# Designing a minibinder against UPF0102 protein MM35RIKEN_05680

An exposed strand edge needs partners for its backbone hydrogen bonds, while a helix lined with alanines and polar side chains offers little depth for burying anything. The site on UPF0102 protein MM35RIKEN_05680, from Bacillota, presents both, with arginines and lysines scattered around them. Every structure and every binding outcome here comes from a computational prediction, not from a measurement.

Target sequence: MSRSVGTWGEAQVANYLRQKKFRLVAHSYRCRFGEIDLIAMDGNTLCFVEVKTRSNLSVGLPRDYVTAAKRERIRKTALFYLSEKNLDCPVRFDVAEVYRGADGGVARITYMKNAFEVEAN

Starting binder, 68 residues: QQEIEEYRPPNYENHPDYEAAKALIEELSEELSEEELEEIVDEITEGMSEELKNLYEQIFYMVIFAKQ

Backbone model:
Amino acid sequence: MSRSVGTWGEAQVANYLRQKKFRLVAHSYRCRFGEIDLIAMDGNTLCFVEVKTRSNLSVGLPRDYVTAAKRERIRKTALFYLSEKNLDCPVRFDVAEVYRGADGGVARITYMKNAFEVEAN
Amino acid sequence: QQEIEEYRPPNYENHPDYEAAKALIEELSEELSEEELEEIVDEITEGMSEELKNLYEQIFYMVIFAKQ
């Protein structure tokens, strides 16, 4: 997947989150453990958001799941972020799917709050 | 508990002000940091309708994320 398609999808989700009154605090966060596409506050809950861009032709297909390996990298990266920012707040791991329409716009966003849990160990 | 929401945003590229807003934000982004640009976009849009604020915010994110 090209970087431009991924960044387009992330921008669409960032706008969606802002409209839902989330506060975006970081994007494309990277550390030695991995990366997180978007980090946003939903009230007092810090949300780590994985963004997946899909074509409109995939509407109705089984959803992709974040693999166990990806979940572990996200967990380590999220813990590093919390430690580096000295944060002690509720956290959540969300997934956003962005479906690109034939006209190049967004056909649909599917936002999954609490899409997966990770172990704190 | 897992929750799922589906949303269909407007197509901002069809907005009559889209090209002018994009040109302005792109030009400003060449001179300003991400933080400075965000503050100026907030200032420019302060009195605008929610529709126009969303247009400028969408363009802001497209421009900023393209620079990563």

The binder's N-terminal strand pairs with the target's strand around I109, Y111 and K113. Its third helix lies against the target helix bearing A11, A14, N15 and R18. Each round mutates the incumbent, the best design so far, and is judged against it. Mutations always refer to the binder.

## 1. Q2P/R8I

Q2P/R8I leaves predicted binding about the same. In the starting design, Q2 hydrogen-bonds to the backbone of target A115, and the strand residue R8 to that of target A107. Both replacements are nonpolar, but the variant cannot be placed reliably, so their contacts are unknown. The starting design remains the incumbent.

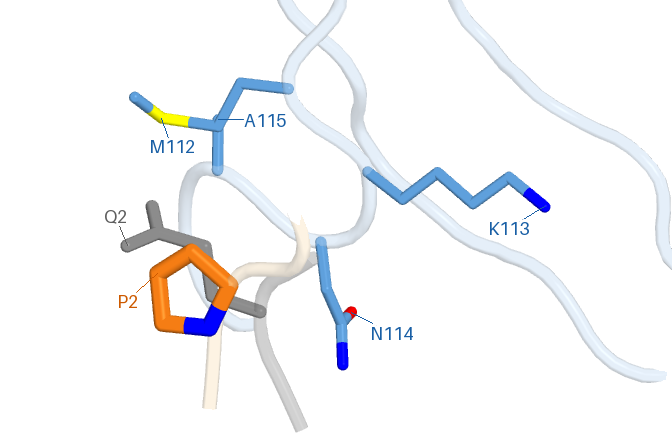
Q2P near target M112, K113, N114 and A115, with the old side chain in gray, the new one in orange and target residues in blue. Only one of the repeated predictions is pictured each time, with dashes for its possible hydrogen bonds; the discussion ignores those that don't recur across predictions.

## 2. Y61M/I64V/K67G

This trio of third-helix mutations scores level with the incumbent. Y61 covers target A11, A14, N15 and L24, whereas I64 only grazes target H27 and K67 has no lasting contact. Methionine might preserve some of the ring's nonpolar coverage, but the variant's pose is too uncertain to tell. None is kept.

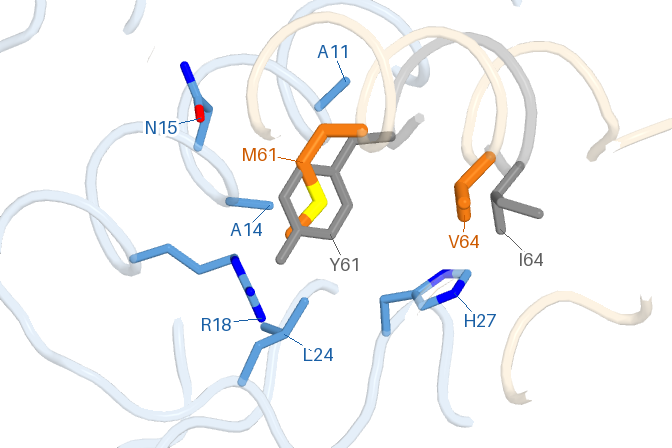
Y61M and I64V beside target A11, A14, N15, R18, L24 and H27.

## 3. Q2P

On its own, Q2P has no appreciable predicted effect. Proline cannot make glutamine's side-chain hydrogen bonds, which suggests that the link to target A115 matters little here. The pose is again unresolved, and the incumbent stays.

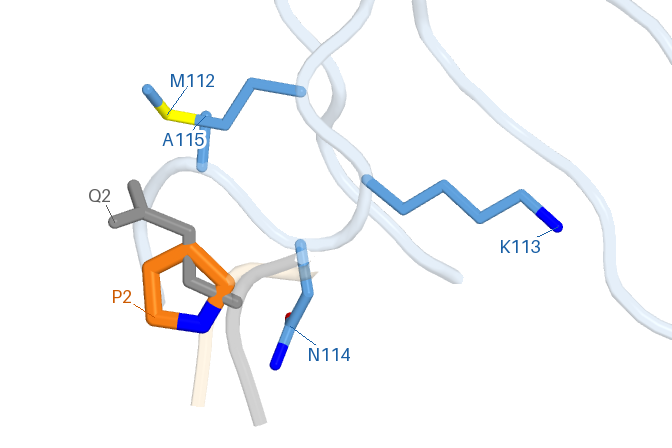
Q2P alongside target M112, K113, N114 and A115.

## 4. Y12S/Q58Y

Y12S/Q58Y is a poorer predicted binder and is discarded. The loop residue Y12 only brushes target N15 and Q19, while Q58, in the third helix, hydrogen-bonds to target Q12 and N15. A bulky ring may fit poorly among those amides, though with paired mutations and no dependable pose, that is conjecture.

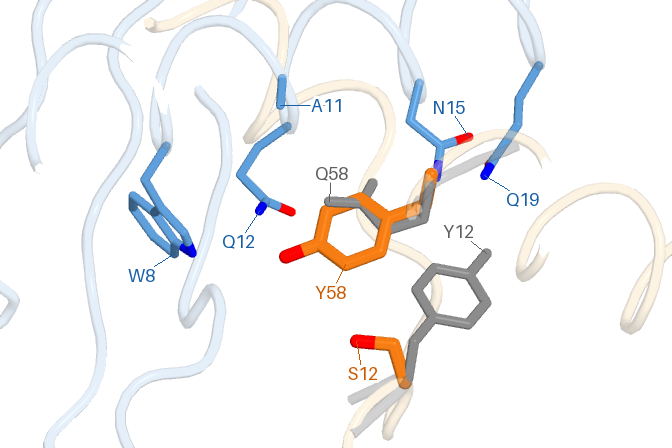
Q58Y and Y12S, laid onto the earlier design's pose, with target W8, A11, Q12, N15 and Q19.

## 5. E3K/Y12L

The predicted effect of E3K/Y12L is negative, so the incumbent holds. Binder E3 pairs with target K113 through the backbone and also rests against it. Lysine would bring like charges together, but the loop mutation could also contribute, and no reliable pose is available.

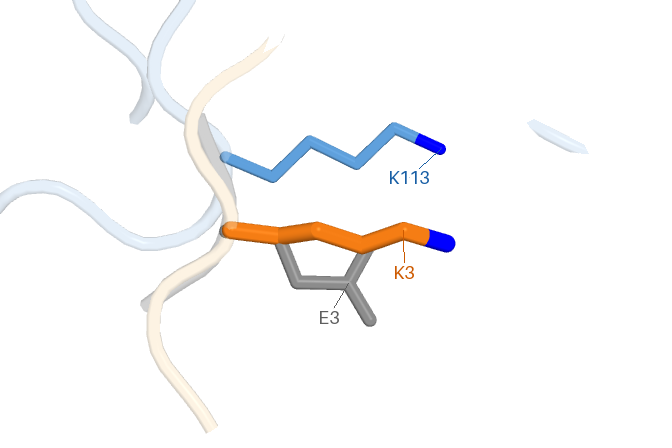
E3K next to target K113.

## 6. E3R

E3R alone scores below the incumbent and is dropped. This time the loss belongs to position 3. Although the variant's placement is uncertain, repulsion from target K113 would account for both arginine here and lysine in round 5.

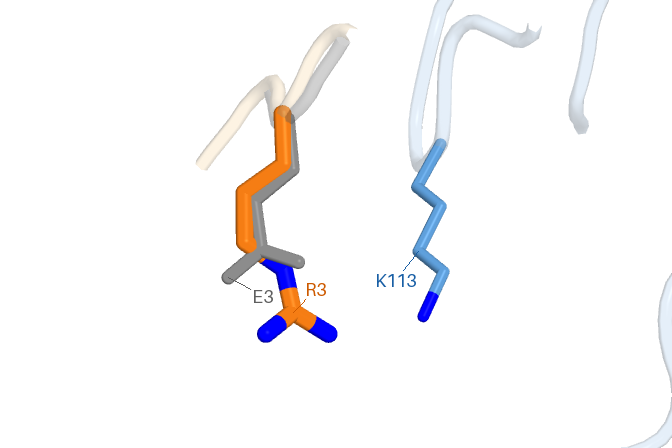
E3R next to target K113.

## 7. Q2P/P9M/E30K

Q2P/P9M/E30K is predicted to improve binding greatly and becomes the incumbent. P9, just beyond the binder's strand, touched only target V106. M9 reaches target N15, Y16, A107 and I109 and forms a backbone hydrogen bond with A107. Unlike proline, methionine has a backbone NH to donate, and its flexible side chain can lie between the target's helix and strand.

P2 now rests on target M112, while position 30, in the first helix, has no persistent target contact before or after. Since Q2P alone was neutral, P9M is the likeliest cause, though it is not isolated.

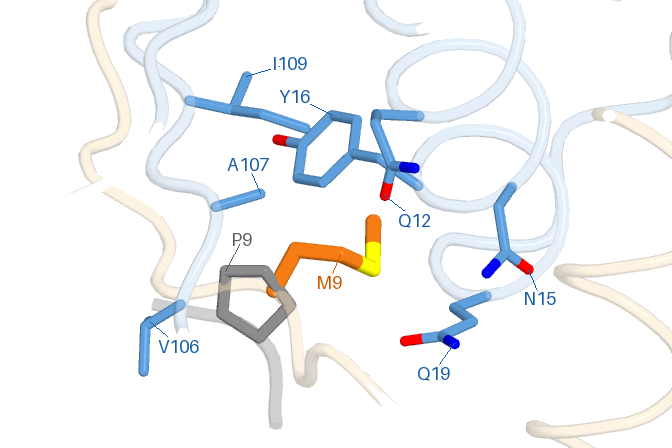
P9M among target Q12, N15, Y16, Q19, V106, A107 and I109.

## 8. R8I/Q58N

R8I/Q58N scores above the incumbent, and both mutations are carried forward. R8 lay against target V106 with its charge close to target R108. Isoleucine removes that repulsion, contacts both residues, and has the branched shape that suits a strand. Q58 had come to make only faint contact with target Q12 and N15, and the shorter N58 hydrogen-bonds to Q12.

Either mutation could be responsible. R8I brought no gain in round 1, so any benefit from it may depend on the surrounding sequence.

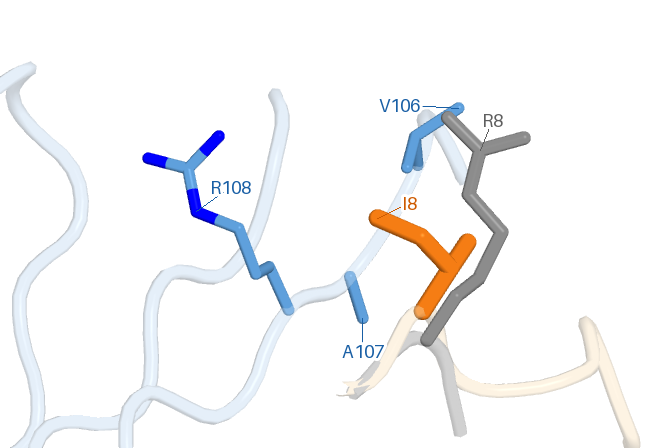
R8I beside target V106, A107 and R108.

## 9. E57F

With E57F, the design is expected to be a much stronger binder, and it takes over as incumbent. E57, in the third helix, formed a salt bridge with target R18. Phenylalanine gives that up but still lies against the arginine. Binder Y61 now also reaches R18, and binder N54 gains a backbone hydrogen bond to target N15.

An exposed salt bridge competes with water and often contributes little. A ring can cover arginine's aliphatic stem or attract its guanidinium group, which plausibly explains the gain from this single mutation.

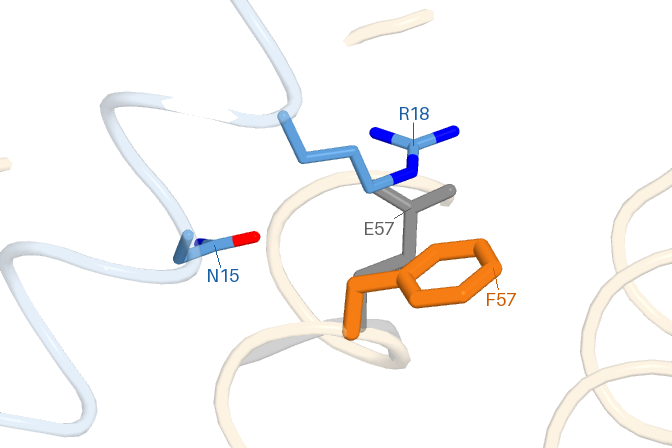
E57F with target N15 and R18.

## 10. N58Q/F65L

Predicted binding is essentially unchanged by N58Q/F65L, and the incumbent stays. Q58 exchanges the hydrogen bond to target Q12 for one to target N15. F65, late in the third helix, spans target E10, A11, A14, L24, H27 and L38, of which leucine retains E10, A11 and H27. A smaller hydrophobic group and either amide seem acceptable, at least in combination.

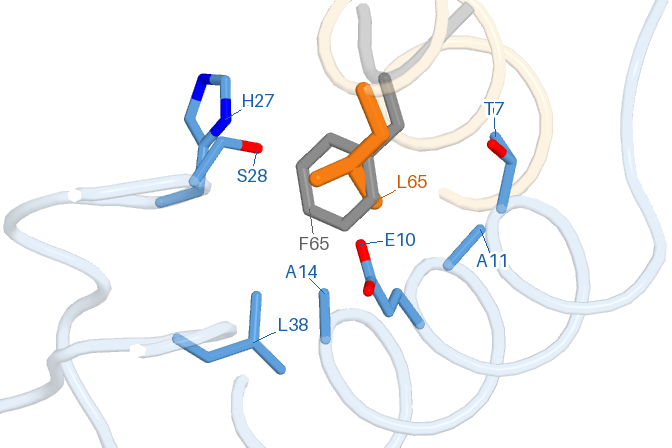
F65L near target T7, E10, A11, A14, H27, S28 and L38.

## 11. N58Y/F65A

N58Y/F65A scores far below the incumbent and is rejected. Y58 loses the hydrogen bond to target Q12 and hardly engages the surface. A65 touches only target T7, abandoning the patch that phenylalanine covered. Lost burial is a likely cause, but tyrosine at 58 was also part of the loss in round 4.

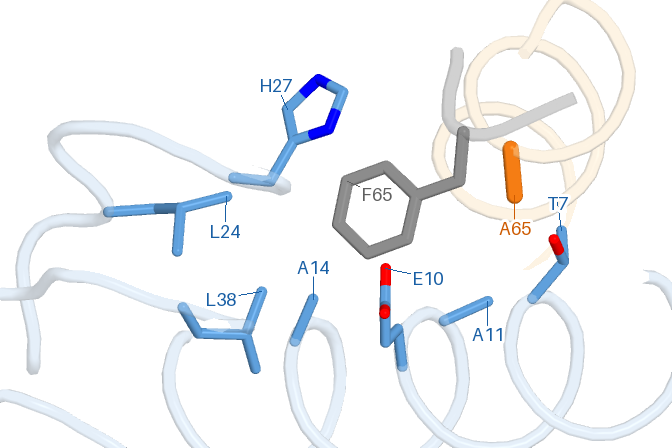
F65A near target T7, E10, A11, A14, L24, H27 and L38.

## 12. F57D/F65Y

F57D/F65Y is a much poorer predicted binder, so neither is kept. Aspartate restores a salt bridge to target R18 at the expense of the ring, echoing the acid replaced in round 9. Y65 contacts target T7, E10, A11 and H27 but misses A14, L24 and L38, perhaps because its hydroxyl resists burial. Leucine missed those too without a net penalty, so position 57 may explain much of the drop.

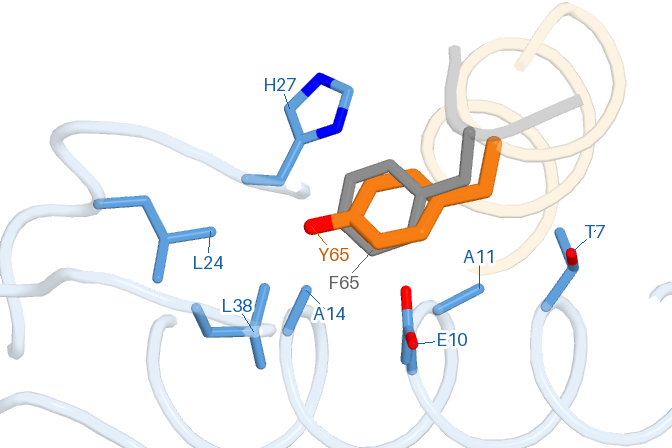
F65Y near target T7, E10, A11, A14, L24, H27 and L38.

## 13. E34K/F65D

The predicted effect of E34K/F65D is strongly negative, and the pair is discarded. In the second helix, K34 loses the hydrogen bond that glutamate made to target H27. D65 hydrogen-bonds to target T7 and H27, but gives up the nonpolar patch and sits near the like charge of target E10. The new bonds apparently cannot offset the combined costs.

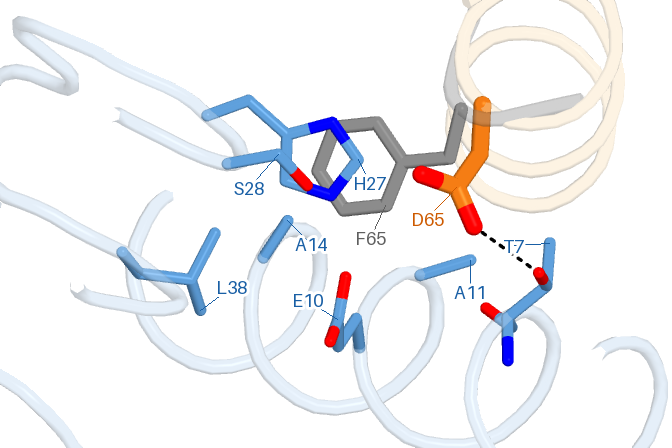
F65D near target T7, E10, A11, A14, H27, S28 and L38.

## 14. E19P/F65M

E19P/F65M scores about even with the incumbent, which is retained. Position 19, in the binder's first helix, makes no sustained target contact with either residue. M65 touches target E10, A11 and H27, just as leucine did. This supports the inference that position 65 needs nonpolar bulk more than aromaticity.

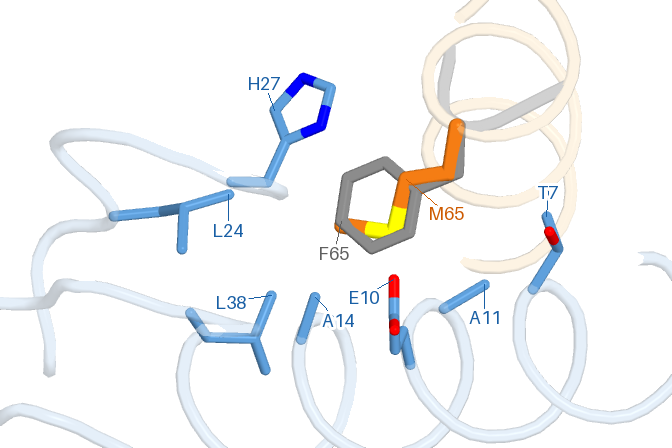
F65M near target T7, E10, A11, A14, L24, H27 and L38.

## 15. E5I/Y61V

E5I/Y61V is predicted to impair binding severely and is not adopted. I5 keeps the backbone pairing with target Y111 but loses glutamate's hydrogen bond to target Y16 and salt bridge to target K20. V61 still touches target A11 and N15 but no longer A14, R18 or L24, and valine is also a poor helix former. Both parts of the interface lose contacts, so the blame cannot be divided.

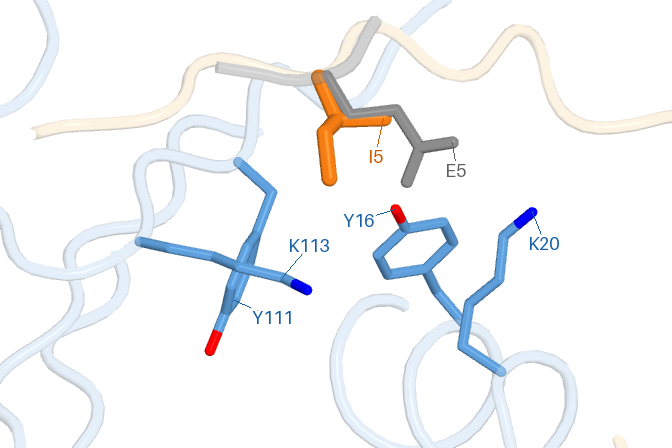
E5I with target Y16, K20, Y111 and K113.

## 16. E3Y

E3Y makes no real difference to predicted binding, leaving the incumbent in place. Tyrosine preserves the backbone hydrogen bond to target K113 and adds side-chain contact with it. Taken with rounds 5 and 6, which used an earlier background, this suggests that avoiding positive charge matters more here than supplying negative charge.

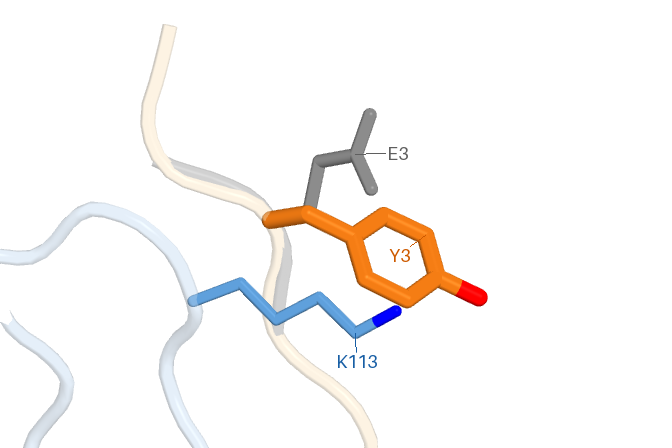
E3Y next to target K113.

## 17. I4V/Y12G

I4V/Y12G is expected to bind about as well as the incumbent and does not replace it. On the strand, V4 keeps isoleucine's contact with target M112. G12 loses the hydrogen bond that Y12 made to target N15, while binder M9 gains contact with target N15, Y16 and Q19, possibly in compensation.

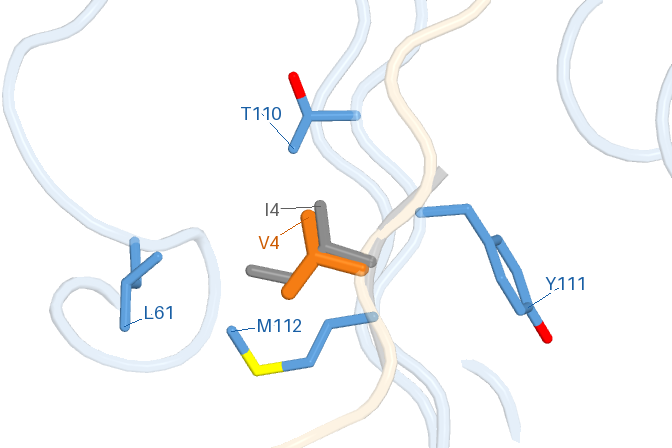
I4V near target L61, T110, Y111 and M112.

## What the predictions favor

The best design is the one from round 9. It carries Q2P/R8I/P9M/E30K/E57F/Q58N, has a confidently modelled interface, and is a far better predicted binder than the start.

Final binder: QPEIEEYIMPNYENHPDYEAAKALIEELSKELSEEELEEIVDEITEGMSEELKNLYFNIFYMVIFAKQ

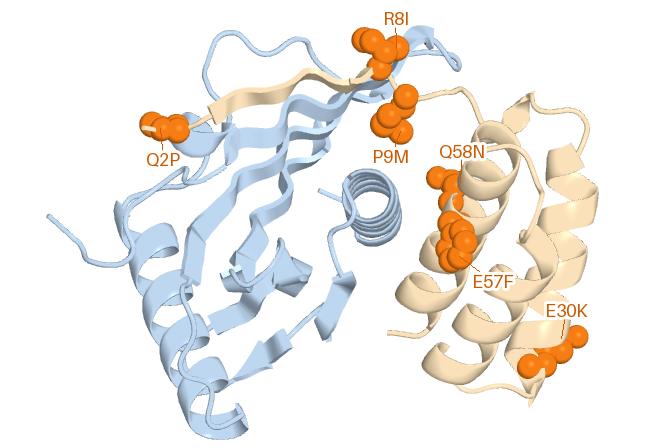
The final complex, with the target in pale blue, the binder in pale orange and side chains that differ from the start as orange spheres.

Along the strand edge, the predictions favor backbone pairing from binder positions 3, 5, 7 and 9 to target K113, Y111, I109 and A107. The preferred side chains are a branched hydrophobe at 4 against target M112, glutamate at 5 toward target Y16 and K20, isoleucine at 8 over target V106 and R108, and methionine at 9 between the target's helix and strand.

On the helical face, they favor an aromatic ring at binder position 57 against target R18, an amide at 58 near target Q12 and N15, and broad coverage of target A11 and A14 by Y61. Position 65 suits phenylalanine, with leucine or methionine tolerated.

The choices to avoid are positive charge at 3 and an acid in place of the ring at 57. On the weaker evidence of combined mutations, the predictions also disfavor arginine at 8, proline at 9, tyrosine at 58, valine at 61, loss of the glutamates at 5 and 34, and a tiny, hydroxyl-bearing or acidic side chain at 65.